Student: The target is a MoaD/ThiS family protein from Methanogenium: MKITIRSFARFREIFGEARTIETTGDAKPKNVLYSLCEDEGCTELLFVPDGTLHPHITVMLNGKRLSARETEETTLTAGDVLVIYPPVSGG

The starting binder is an antibody Fv: VH: EVQLVESGPGLVKPSETLSLTCTVSRFSISSAGWTWIRQPPGKGLEWIGGIDTFRKTHYSSWAKSRVTISVDTSKNQFSLKLSSVTAADTAVYYCAREQLDISVLSHYIDLWGQGTLVTVSS VL: DIQMTQSPSSLSASVGDRVTITCQSIKSSHFFISGWYQQKPGKAPKLLIYEVDILYSGVPSRFSGSGSGTDFTLTISSLQPEDFATYYCAGYEVKSGVWTFGQGTKVEIK

The predicted pose of the binder on its target:
């Protein structure tokens, strides 16, 4: 199935503004992002060594912000749009 | 205060292996990336390679065939081995800490050891 | 590997002068993190600026960085006696994890 990853700020420089990827029918947002980071050599930017996302990274699925748990448990479907943002300061 | 200290032989014979250790004090070696930079006398800085927090190693193109960087977490140390040295490898060798500012997703090298001169001579 | 070329190789300036040093990547790259380092004789380098224009903690505000793409600039707005040193730009290629330093710019008094 095909999903779209939209990236902002530094992630836009790394992954491009938008990219379509082919993935399996049981794909989870965290696993898709981890594989993408491994391909681009930037795993440190999204993940801590224990394999979890950095807590300040924002991941959205079809306009809804996902919690860390939701990035691990949500099953993606064809045409889904993932959005990644860098850490946002409170100002 | 965090400190980095390079140690190892100051004289190495041609064709042998240059071996250096960096000892990190008052900071967990697991919490940052670590890198080696050298500076031949009277010349500029030359990045050798480093190891990231995922313990993946990265090397400059010239270093890939001759350099091994490793970490010993039990001793809070990381090391450099440079094989088959020649006079061109004579330099001051620095170990340094590579940090990630996650707020802007930027890497930087903020803390450097004092450097140690290694001379390659017969 | 990405090459970083600094201009000028050396310069002479008086205290109070505005000093500008430029750094250019010879090889085009999608991701290139710029930084600037100061080194005095017999000492290890010190970080001044990272991510193009972010001043490192404790660095005087007379230092500033700018640039985009492959062209980057370090500016010292009013040169001080302690600023006579050699300055290096640095690039970081995110995909490969490789750092590259420019060849250095020596700033001398007079």
């Amino acid at each position: 199935m095909k999903i779209t990853i939209r990236s902002f700020a530094r992630f836009r420089e790394i992954f491009g503004e938008a990219r379509t990827i082919e993935t399996t029918g049981d794909a989870k947002p965290k696993n898709v992002l981890y594989s993408l980071c491994e391909d681009e050599g930037c795993t440190e930017l999204l993940f801590v060594p224990d394999g979890t996302l950095h807590p300040h990274i924002t991941v959205m699925l079809n306009g809804k912000r996902l919690s860390a748990r939701e990035t691990e448990e949500t099953t993606l479907t064809a045409g889904d749009v993932l959005v990644i943002y860098p850490p946002v300061s409170g100002g | 205060e965090v400190q980095l200290v390079e140690s190892g032989p100051g004289l190495v014979k041609p064709s042998e292996t240059l071996s250096l250790t960096c000892t990190v004090s008052r900071f967990s070696i697991s919490s940052a990336g670590w890198t080696w930079i050298r500076q031949p006398p009277g010349k500029g800085l030359e990045w050798i390679g480093g190891i990231d927090t995922f313990r993946k190693t990265h090397y400059s193109s010239w270093a890939k065939s001759r350099v091994t960087i490793s970490v010993d977490t039990s001793k809070n140390q990381f090391s450099l081995k440079l094989s088959s040295v020649t006079a061109a490898d004579t330099a001051v060798y620095y170990c340094a800490r590579e940090q990630l500012d996650i707020s802007v997703l930027s890497h930087y090298i903020d803390l450097w050891g004092q450097g140690t001169l290694v001379t390659v001579s017969s | 590997d990405i090459q970083m070329t600094q201009s000028p190789s050396s310069l002479s300036a008086s205290v109070g002068d505005r000093v500008t040093i430029t750094c250019q990547s010879i090889k085009s790259s999608h991701f290139f993190i710029s930084g600037w380092y100061q080194q005095k004789p017999g000492k290890a380098p010190k970080l001044l600026i990272y991510e193009v224009d972010i001043l490192y903690s404790g660095v005087p505000s007379r230092f500033s960085g700018s640039g985009s793409g492959t062209d980057f600039t370090l500016t010292i707005s009013s040169l001080q006696p302690e600023d006579f040193a050699t300055y290096y730009c640095a690039g970081y290629e995110v995909k490969s994890g490789v750092w590259t330093f420019g060849q250095g710019t020596k700033v001398e008094i007079k």

Where do they meet?

Tutor: Mainly on the target's helices, around Arg10 to Ile14 and Glu38 to Leu45, and on loop residues such as Phe47, Pro49 and Pro87. Numbering runs sequentially along each chain, and the parent is the best design so far. Nothing here has been made or tested; structures and outcomes alike are computed.

Student: Heavy Leu100, in CDR-H3, packs on target Glu44. True or false: changing leucine 100 to isoleucine weakens predicted binding.

Tutor: False; it is predicted to bind more tightly and becomes the parent. Isoleucine also rests on Glu44, so the contacts don't explain the gain.

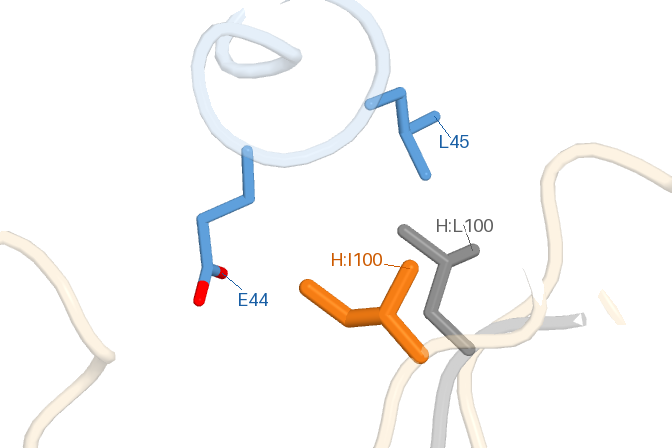
Heavy leucine 100 to isoleucine near Glu44 and Leu45, with the old side chain gray, the new one orange and target residues blue. Each close-up shows one of several predicted models, with close polar atoms joined by dashes; the text follows the consensus of the predictions, so the two can differ.

Student: Light Phe31 lies against target Arg10, Glu13 and Ile14. Would phenylalanine 31 to lysine hurt?

Tutor: No real effect is predicted, so the parent stays. Lysine keeps touching Glu13 and Ile14 and forms a salt bridge with Glu13, but nearby Arg10 shares its charge. Attraction and repulsion may cancel.

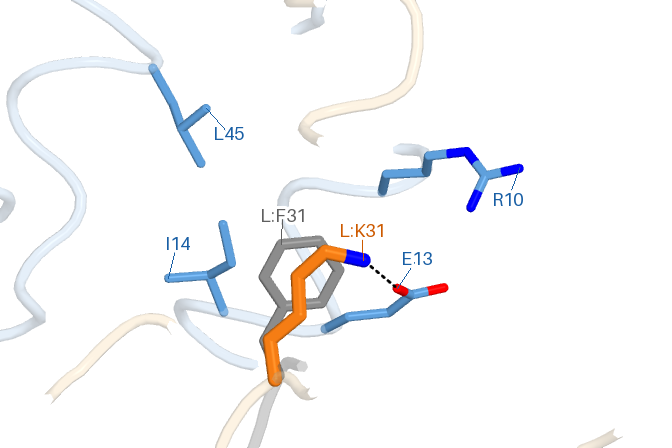
Light phenylalanine 31 to lysine, with target Arg10, Glu13 and Ile14.

Student: Light Lys95 rests on target Glu40. Is the lysine 95 to asparagine mutant worse than the parent?

Tutor: Yes, predicted binding is weaker. Asparagine only grazes Glu40 and Gly41. A long, positive side chain probably suits this acidic stretch better.

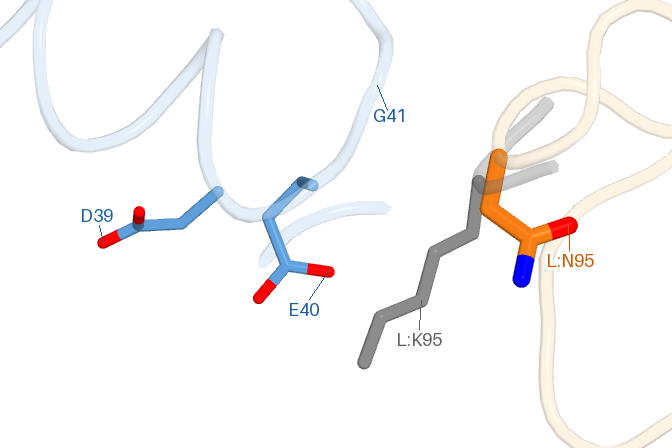
Light lysine 95 to asparagine, with target Asp39, Glu40 and Gly41.

Student: Heavy Ser103 brushes target Pro87, and heavy Val104 makes a backbone hydrogen bond to target Arg10. True or false: serine 103 to aspartate with valine 104 to proline loosens binding.

Tutor: True, it is predicted to be far weaker, with no reliable placement on the target. Proline could distort the loop, or aspartate could be costly to bury; the pair can't be separated.

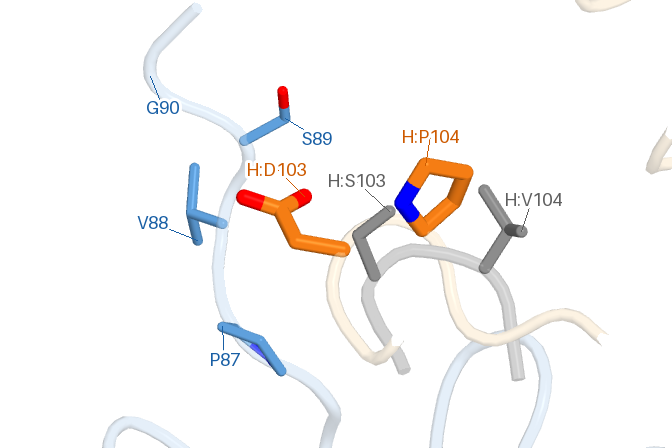
Heavy serine 103 to aspartate and valine 104 to proline, with target Pro87 to Gly90.

Student: Heavy Ser106 skims target Leu45, while light Phe31 covers Arg10, Glu13 and Ile14. Would serine 106 to threonine plus phenylalanine 31 to aspartate hurt?

Tutor: Yes, that is predicted to hurt. Threonine still skims Leu45, and aspartate hardly reaches Glu13 and Ile14. Lost packing and an acid facing Glu13 are plausible causes, though threonine may contribute.

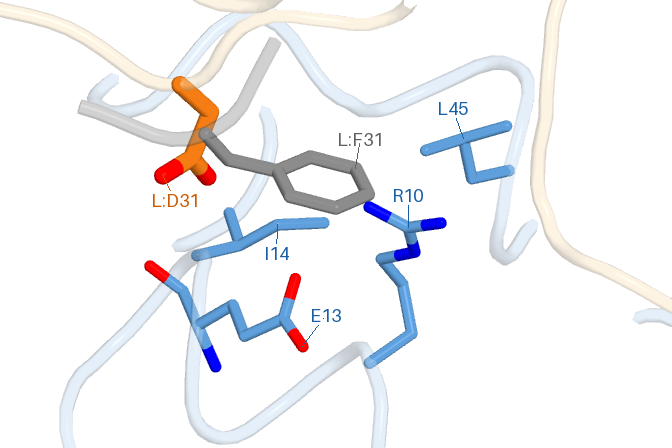
Light phenylalanine 31 to aspartate, with target Arg10, Glu13 and Ile14.

Student: At that same patch, is light phenylalanine 31 to tyrosine worse than the parent?

Tutor: No, they're comparable in the prediction, and phenylalanine stays. Tyrosine packs on Glu13 and Ile14, as lysine does. Enough reach to cover them may matter more than the exact chemistry.

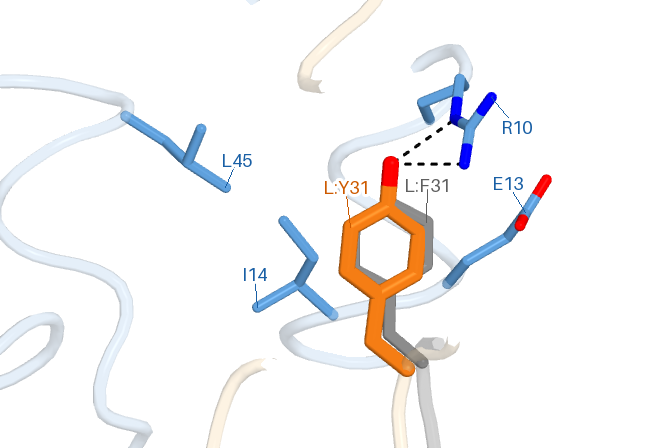
Light phenylalanine 31 to tyrosine, with target Arg10, Glu13 and Ile14.

Student: Heavy Ser103 has only that faint contact with target Pro87. True or false: serine 103 to threonine binds less tightly.

Tutor: False; predicted binding is roughly equal, and serine stays. Threonine also just brushes Pro87, so an extra methyl seems to add little.

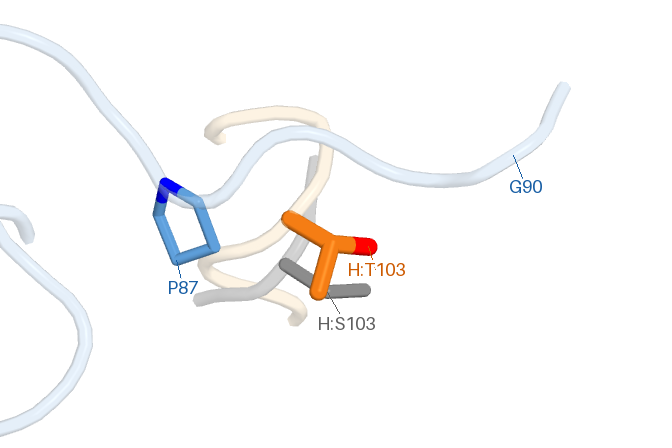
Heavy serine 103 to threonine, with target Pro87 and Gly90.

Student: Heavy Ile100 packs on target Glu44, and heavy Ser106 grazes Leu45. Would isoleucine 100 to valine with serine 106 to glycine hurt?

Tutor: Yes, weaker binding is expected. Both contacts persist, so they offer little explanation. Valine may fill less space, or glycine may loosen the loop.

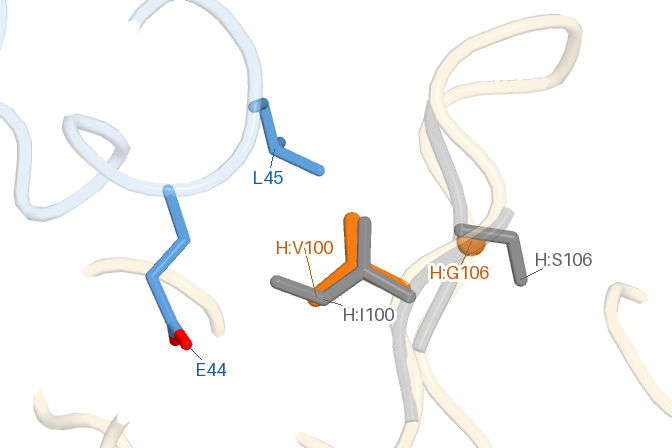
Heavy isoleucine 100 to valine and serine 106 to glycine, with target Glu44 and Leu45.

Student: Heavy Phe54, in CDR-H2, nestles among target Tyr34, Thr43, Glu44, Phe47, Val48 and Pro49. Is the phenylalanine 54 to asparagine mutant worse?

Tutor: Yes, it is predicted to be worse. Asparagine makes only glancing contact with Thr43, Glu44 and Pro49. This largely hydrophobic patch likely needs a broad nonpolar surface to cover it.

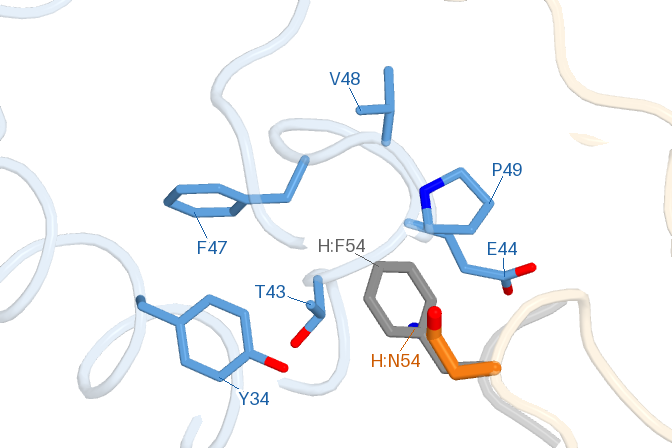
Heavy phenylalanine 54 to asparagine, with target Tyr34, Thr43, Glu44, Phe47, Val48 and Pro49.

Student: Heavy Leu105 sits among target Arg10, Phe11, Leu45 and Pro86, and light Val94 touches Cys42. True or false: leucine 105 to arginine with valine 94 to serine weakens binding.

Tutor: True, predicted binding falls sharply, and no dependable complex emerges. Arginine would bring charge into a greasy pocket beside Arg10, while serine gives up nonpolar surface. Either could be responsible.

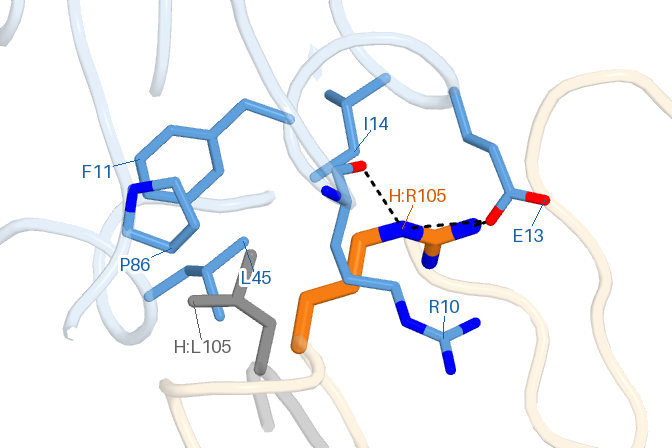
Heavy leucine 105 to arginine, with target Arg10, Phe11, Leu45 and Pro86.

Student: Heavy Ser103 grazes target Pro87, and light Lys95 leans on Glu40. Would serine 103 to leucine plus lysine 95 to leucine hurt?

Tutor: Yes, it is predicted to hurt badly, leaving the binder's position uncertain. Since asparagine at light 95 also loses ground, removing lysine is a suspect, though this pair can't prove it.

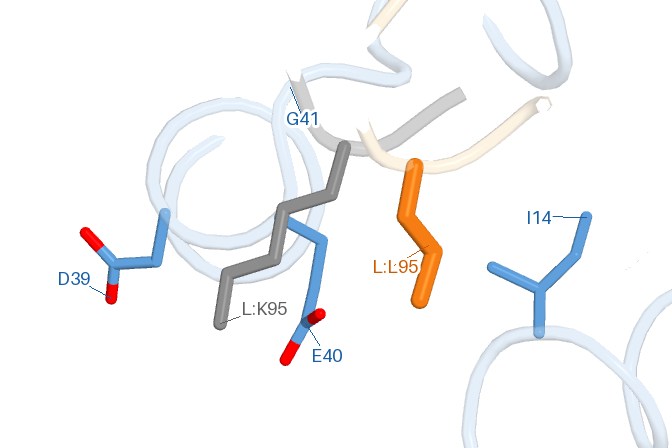
Light lysine 95 to leucine, with target Asp39, Glu40 and Gly41.

Student: Heavy Asp52 and Ile100 both press on target Glu44, the aspartate despite their like charges. Is aspartate 52 to lysine with isoleucine 100 to asparagine worse?

Tutor: Yes, far worse in the prediction, with no trustworthy pose. Reversing the charge looks attractive, but lysine may not fit, or asparagine may sacrifice needed packing.

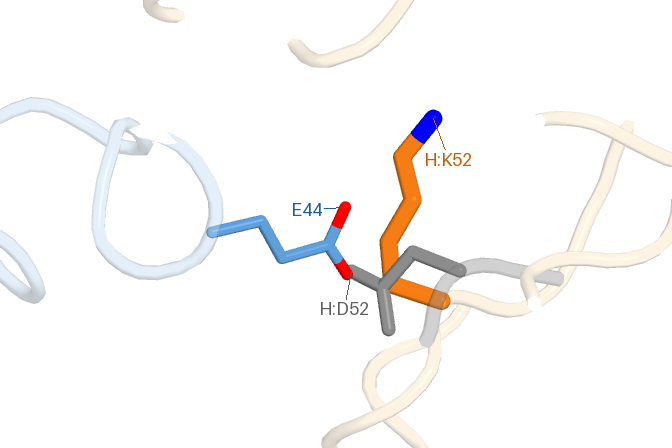
Heavy aspartate 52 to lysine, with target Glu44.

Student: Heavy Phe54 covers the target's Phe47 patch, and heavy Leu105 fills the Phe11 pocket. True or false: phenylalanine 54 to asparagine with leucine 105 to valine binds less tightly.

Tutor: True, it is predicted to bind less tightly. Valine keeps leucine's partners, while asparagine again loses most of the ring's contacts. That edit is worse alone, so it could account for the loss.

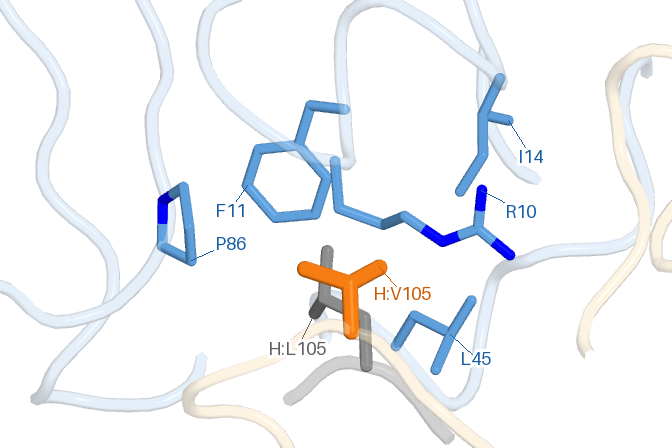
Heavy leucine 105 to valine, with target Arg10, Phe11, Leu45 and Pro86.

Student: Would it hurt to change heavy phenylalanine 54 to aspartate, on the Phe47 patch, and light phenylalanine 31 to glutamine, over target Glu13 and Ile14?

Tutor: Yes, a large loss is predicted, and the pose becomes unreliable. Two rings go at once, and aspartate would face hydrophobic residues and acidic Glu44. Their shares of the damage are unknown.

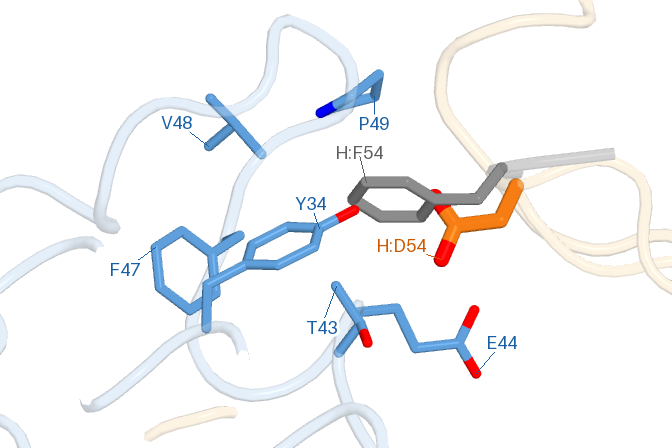
Heavy phenylalanine 54 to aspartate, with target Glu44, Phe47, Val48 and Pro49.

Student: Heavy Ser103 brushes target Pro87, and heavy His107 packs on Glu44. Is serine 103 to leucine with histidine 107 to tyrosine worse than the parent?

Tutor: No, it's predicted to be better, and both edits carry forward. Leucine only grazes Pro87, whereas tyrosine hydrogen-bonds to Glu44 and packs on both Glu44 and Leu45. That suggests tyrosine helps, without isolating it. Heavy Glu98 now also sits close to Glu44.

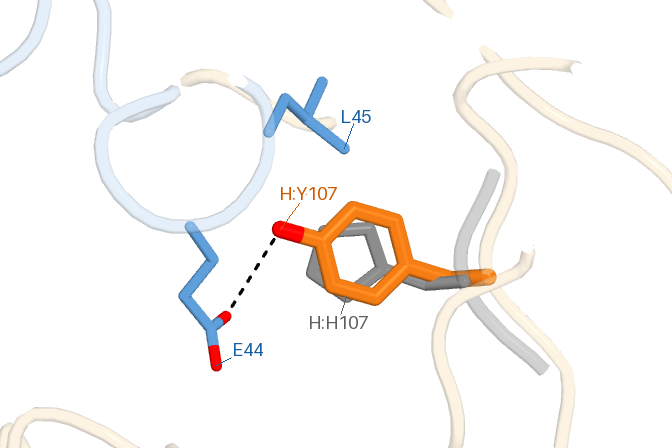
Heavy histidine 107 to tyrosine, with target Glu44 and Leu45.

Student: So heavy Glu98 faces a like charge on target Glu44, where heavy Ile100 packs. True or false: glutamate 98 to arginine with isoleucine 100 to leucine weakens binding.

Tutor: False; tighter binding is predicted, making this the parent. Arginine forms a salt bridge with Glu44, and leucine packs on Leu45. Turning repulsion into attraction is the likely benefit, especially as isoleucine beats leucine in the starting design, though the edits come together.

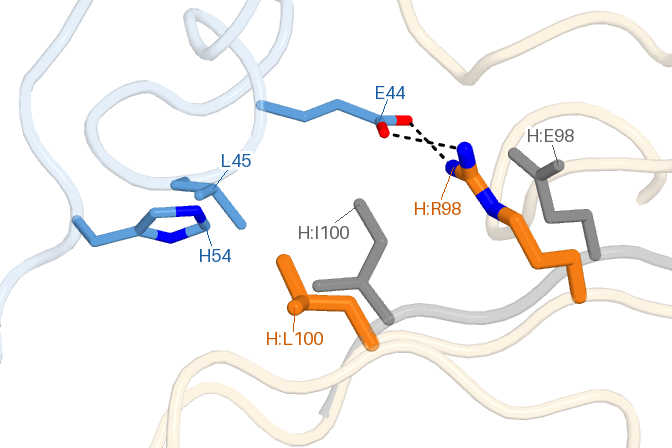
Heavy isoleucine 100 to leucine and glutamate 98 to arginine, with target Glu44, Leu45 and His54.

Student: In this parent, heavy Phe54 contacts target Thr43, Glu44, Phe47, Val48 and Pro49. Would phenylalanine 54 to serine hurt?

Tutor: Yes, it's predicted to hurt. Serine keeps no lasting contact with the target. Like asparagine, it is probably too small and polar for this patch.

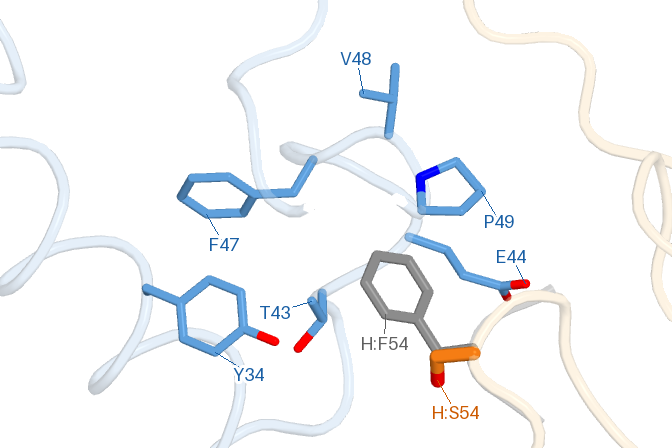
Heavy phenylalanine 54 to serine, with target Thr43, Glu44, Phe47, Val48 and Pro49.

Student: Heavy Tyr107 hydrogen-bonds to target Glu44 and packs on it and Leu45; light Val94 touches Cys42. Is tyrosine 107 to tryptophan with valine 94 to serine worse?

Tutor: Yes, predicted binding is far weaker. Tryptophan keeps Leu45 but loses Glu44, and serine leaves Cys42, just skimming Ile14, Glu40 and Gly41. Both losses may matter.

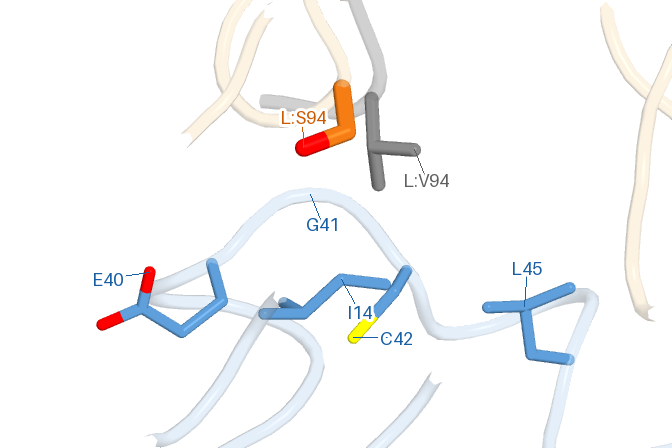
Light valine 94 to serine, with target Ile14, Glu40, Gly41 and Cys42.

Student: Which design is best overall?

Tutor: The one with heavy Arg98, Leu103 and Tyr107, and heavy 100 back at leucine. It is predicted to bind far better than the start, with a confidently modelled interface: VH: EVQLVESGPGLVKPSETLSLTCTVSRFSISSAGWTWIRQPPGKGLEWIGGIDTFRKTHYSSWAKSRVTISVDTSKNQFSLKLSSVTAADTAVYYCARRQLDILVLSYYIDLWGQGTLVTVSS VL: DIQMTQSPSSLSASVGDRVTITCQSIKSSHFFISGWYQQKPGKAPKLLIYEVDILYSGVPSRFSGSGSGTDFTLTISSLQPEDFATYYCAGYEVKSGVWTFGQGTKVEIK

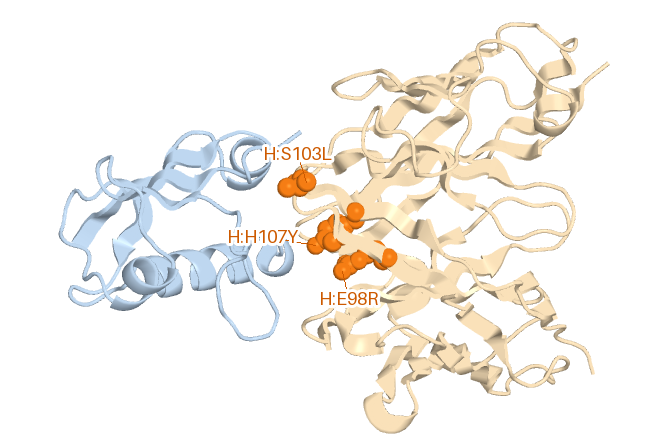
The final complex, with the target pale blue, the binder pale orange and side chains that differ from the start as orange spheres.

Student: What does this target want from a binder?

Tutor: The predictions favor surrounding target Glu44 with a positive charge at heavy 98 and hydrogen bonds from heavy Thr53 and Tyr107. They favor an aromatic ring at heavy 54 for the Phe47 patch, and aliphatic side chains at heavy 100 and 105 around Leu45 and Phe11. On the light chain, they favor keeping Lys95 by Glu40, Val94 on Cys42 and Glu51 paired with Arg10. Light 31 is more forgiving, accepting lysine or tyrosine.

They argue against small polar residues at heavy 54 and asparagine at light 95. On evidence from paired edits only, they also discourage acids at light 31, proline at heavy 104, arginine at heavy 105 and serine at light 94.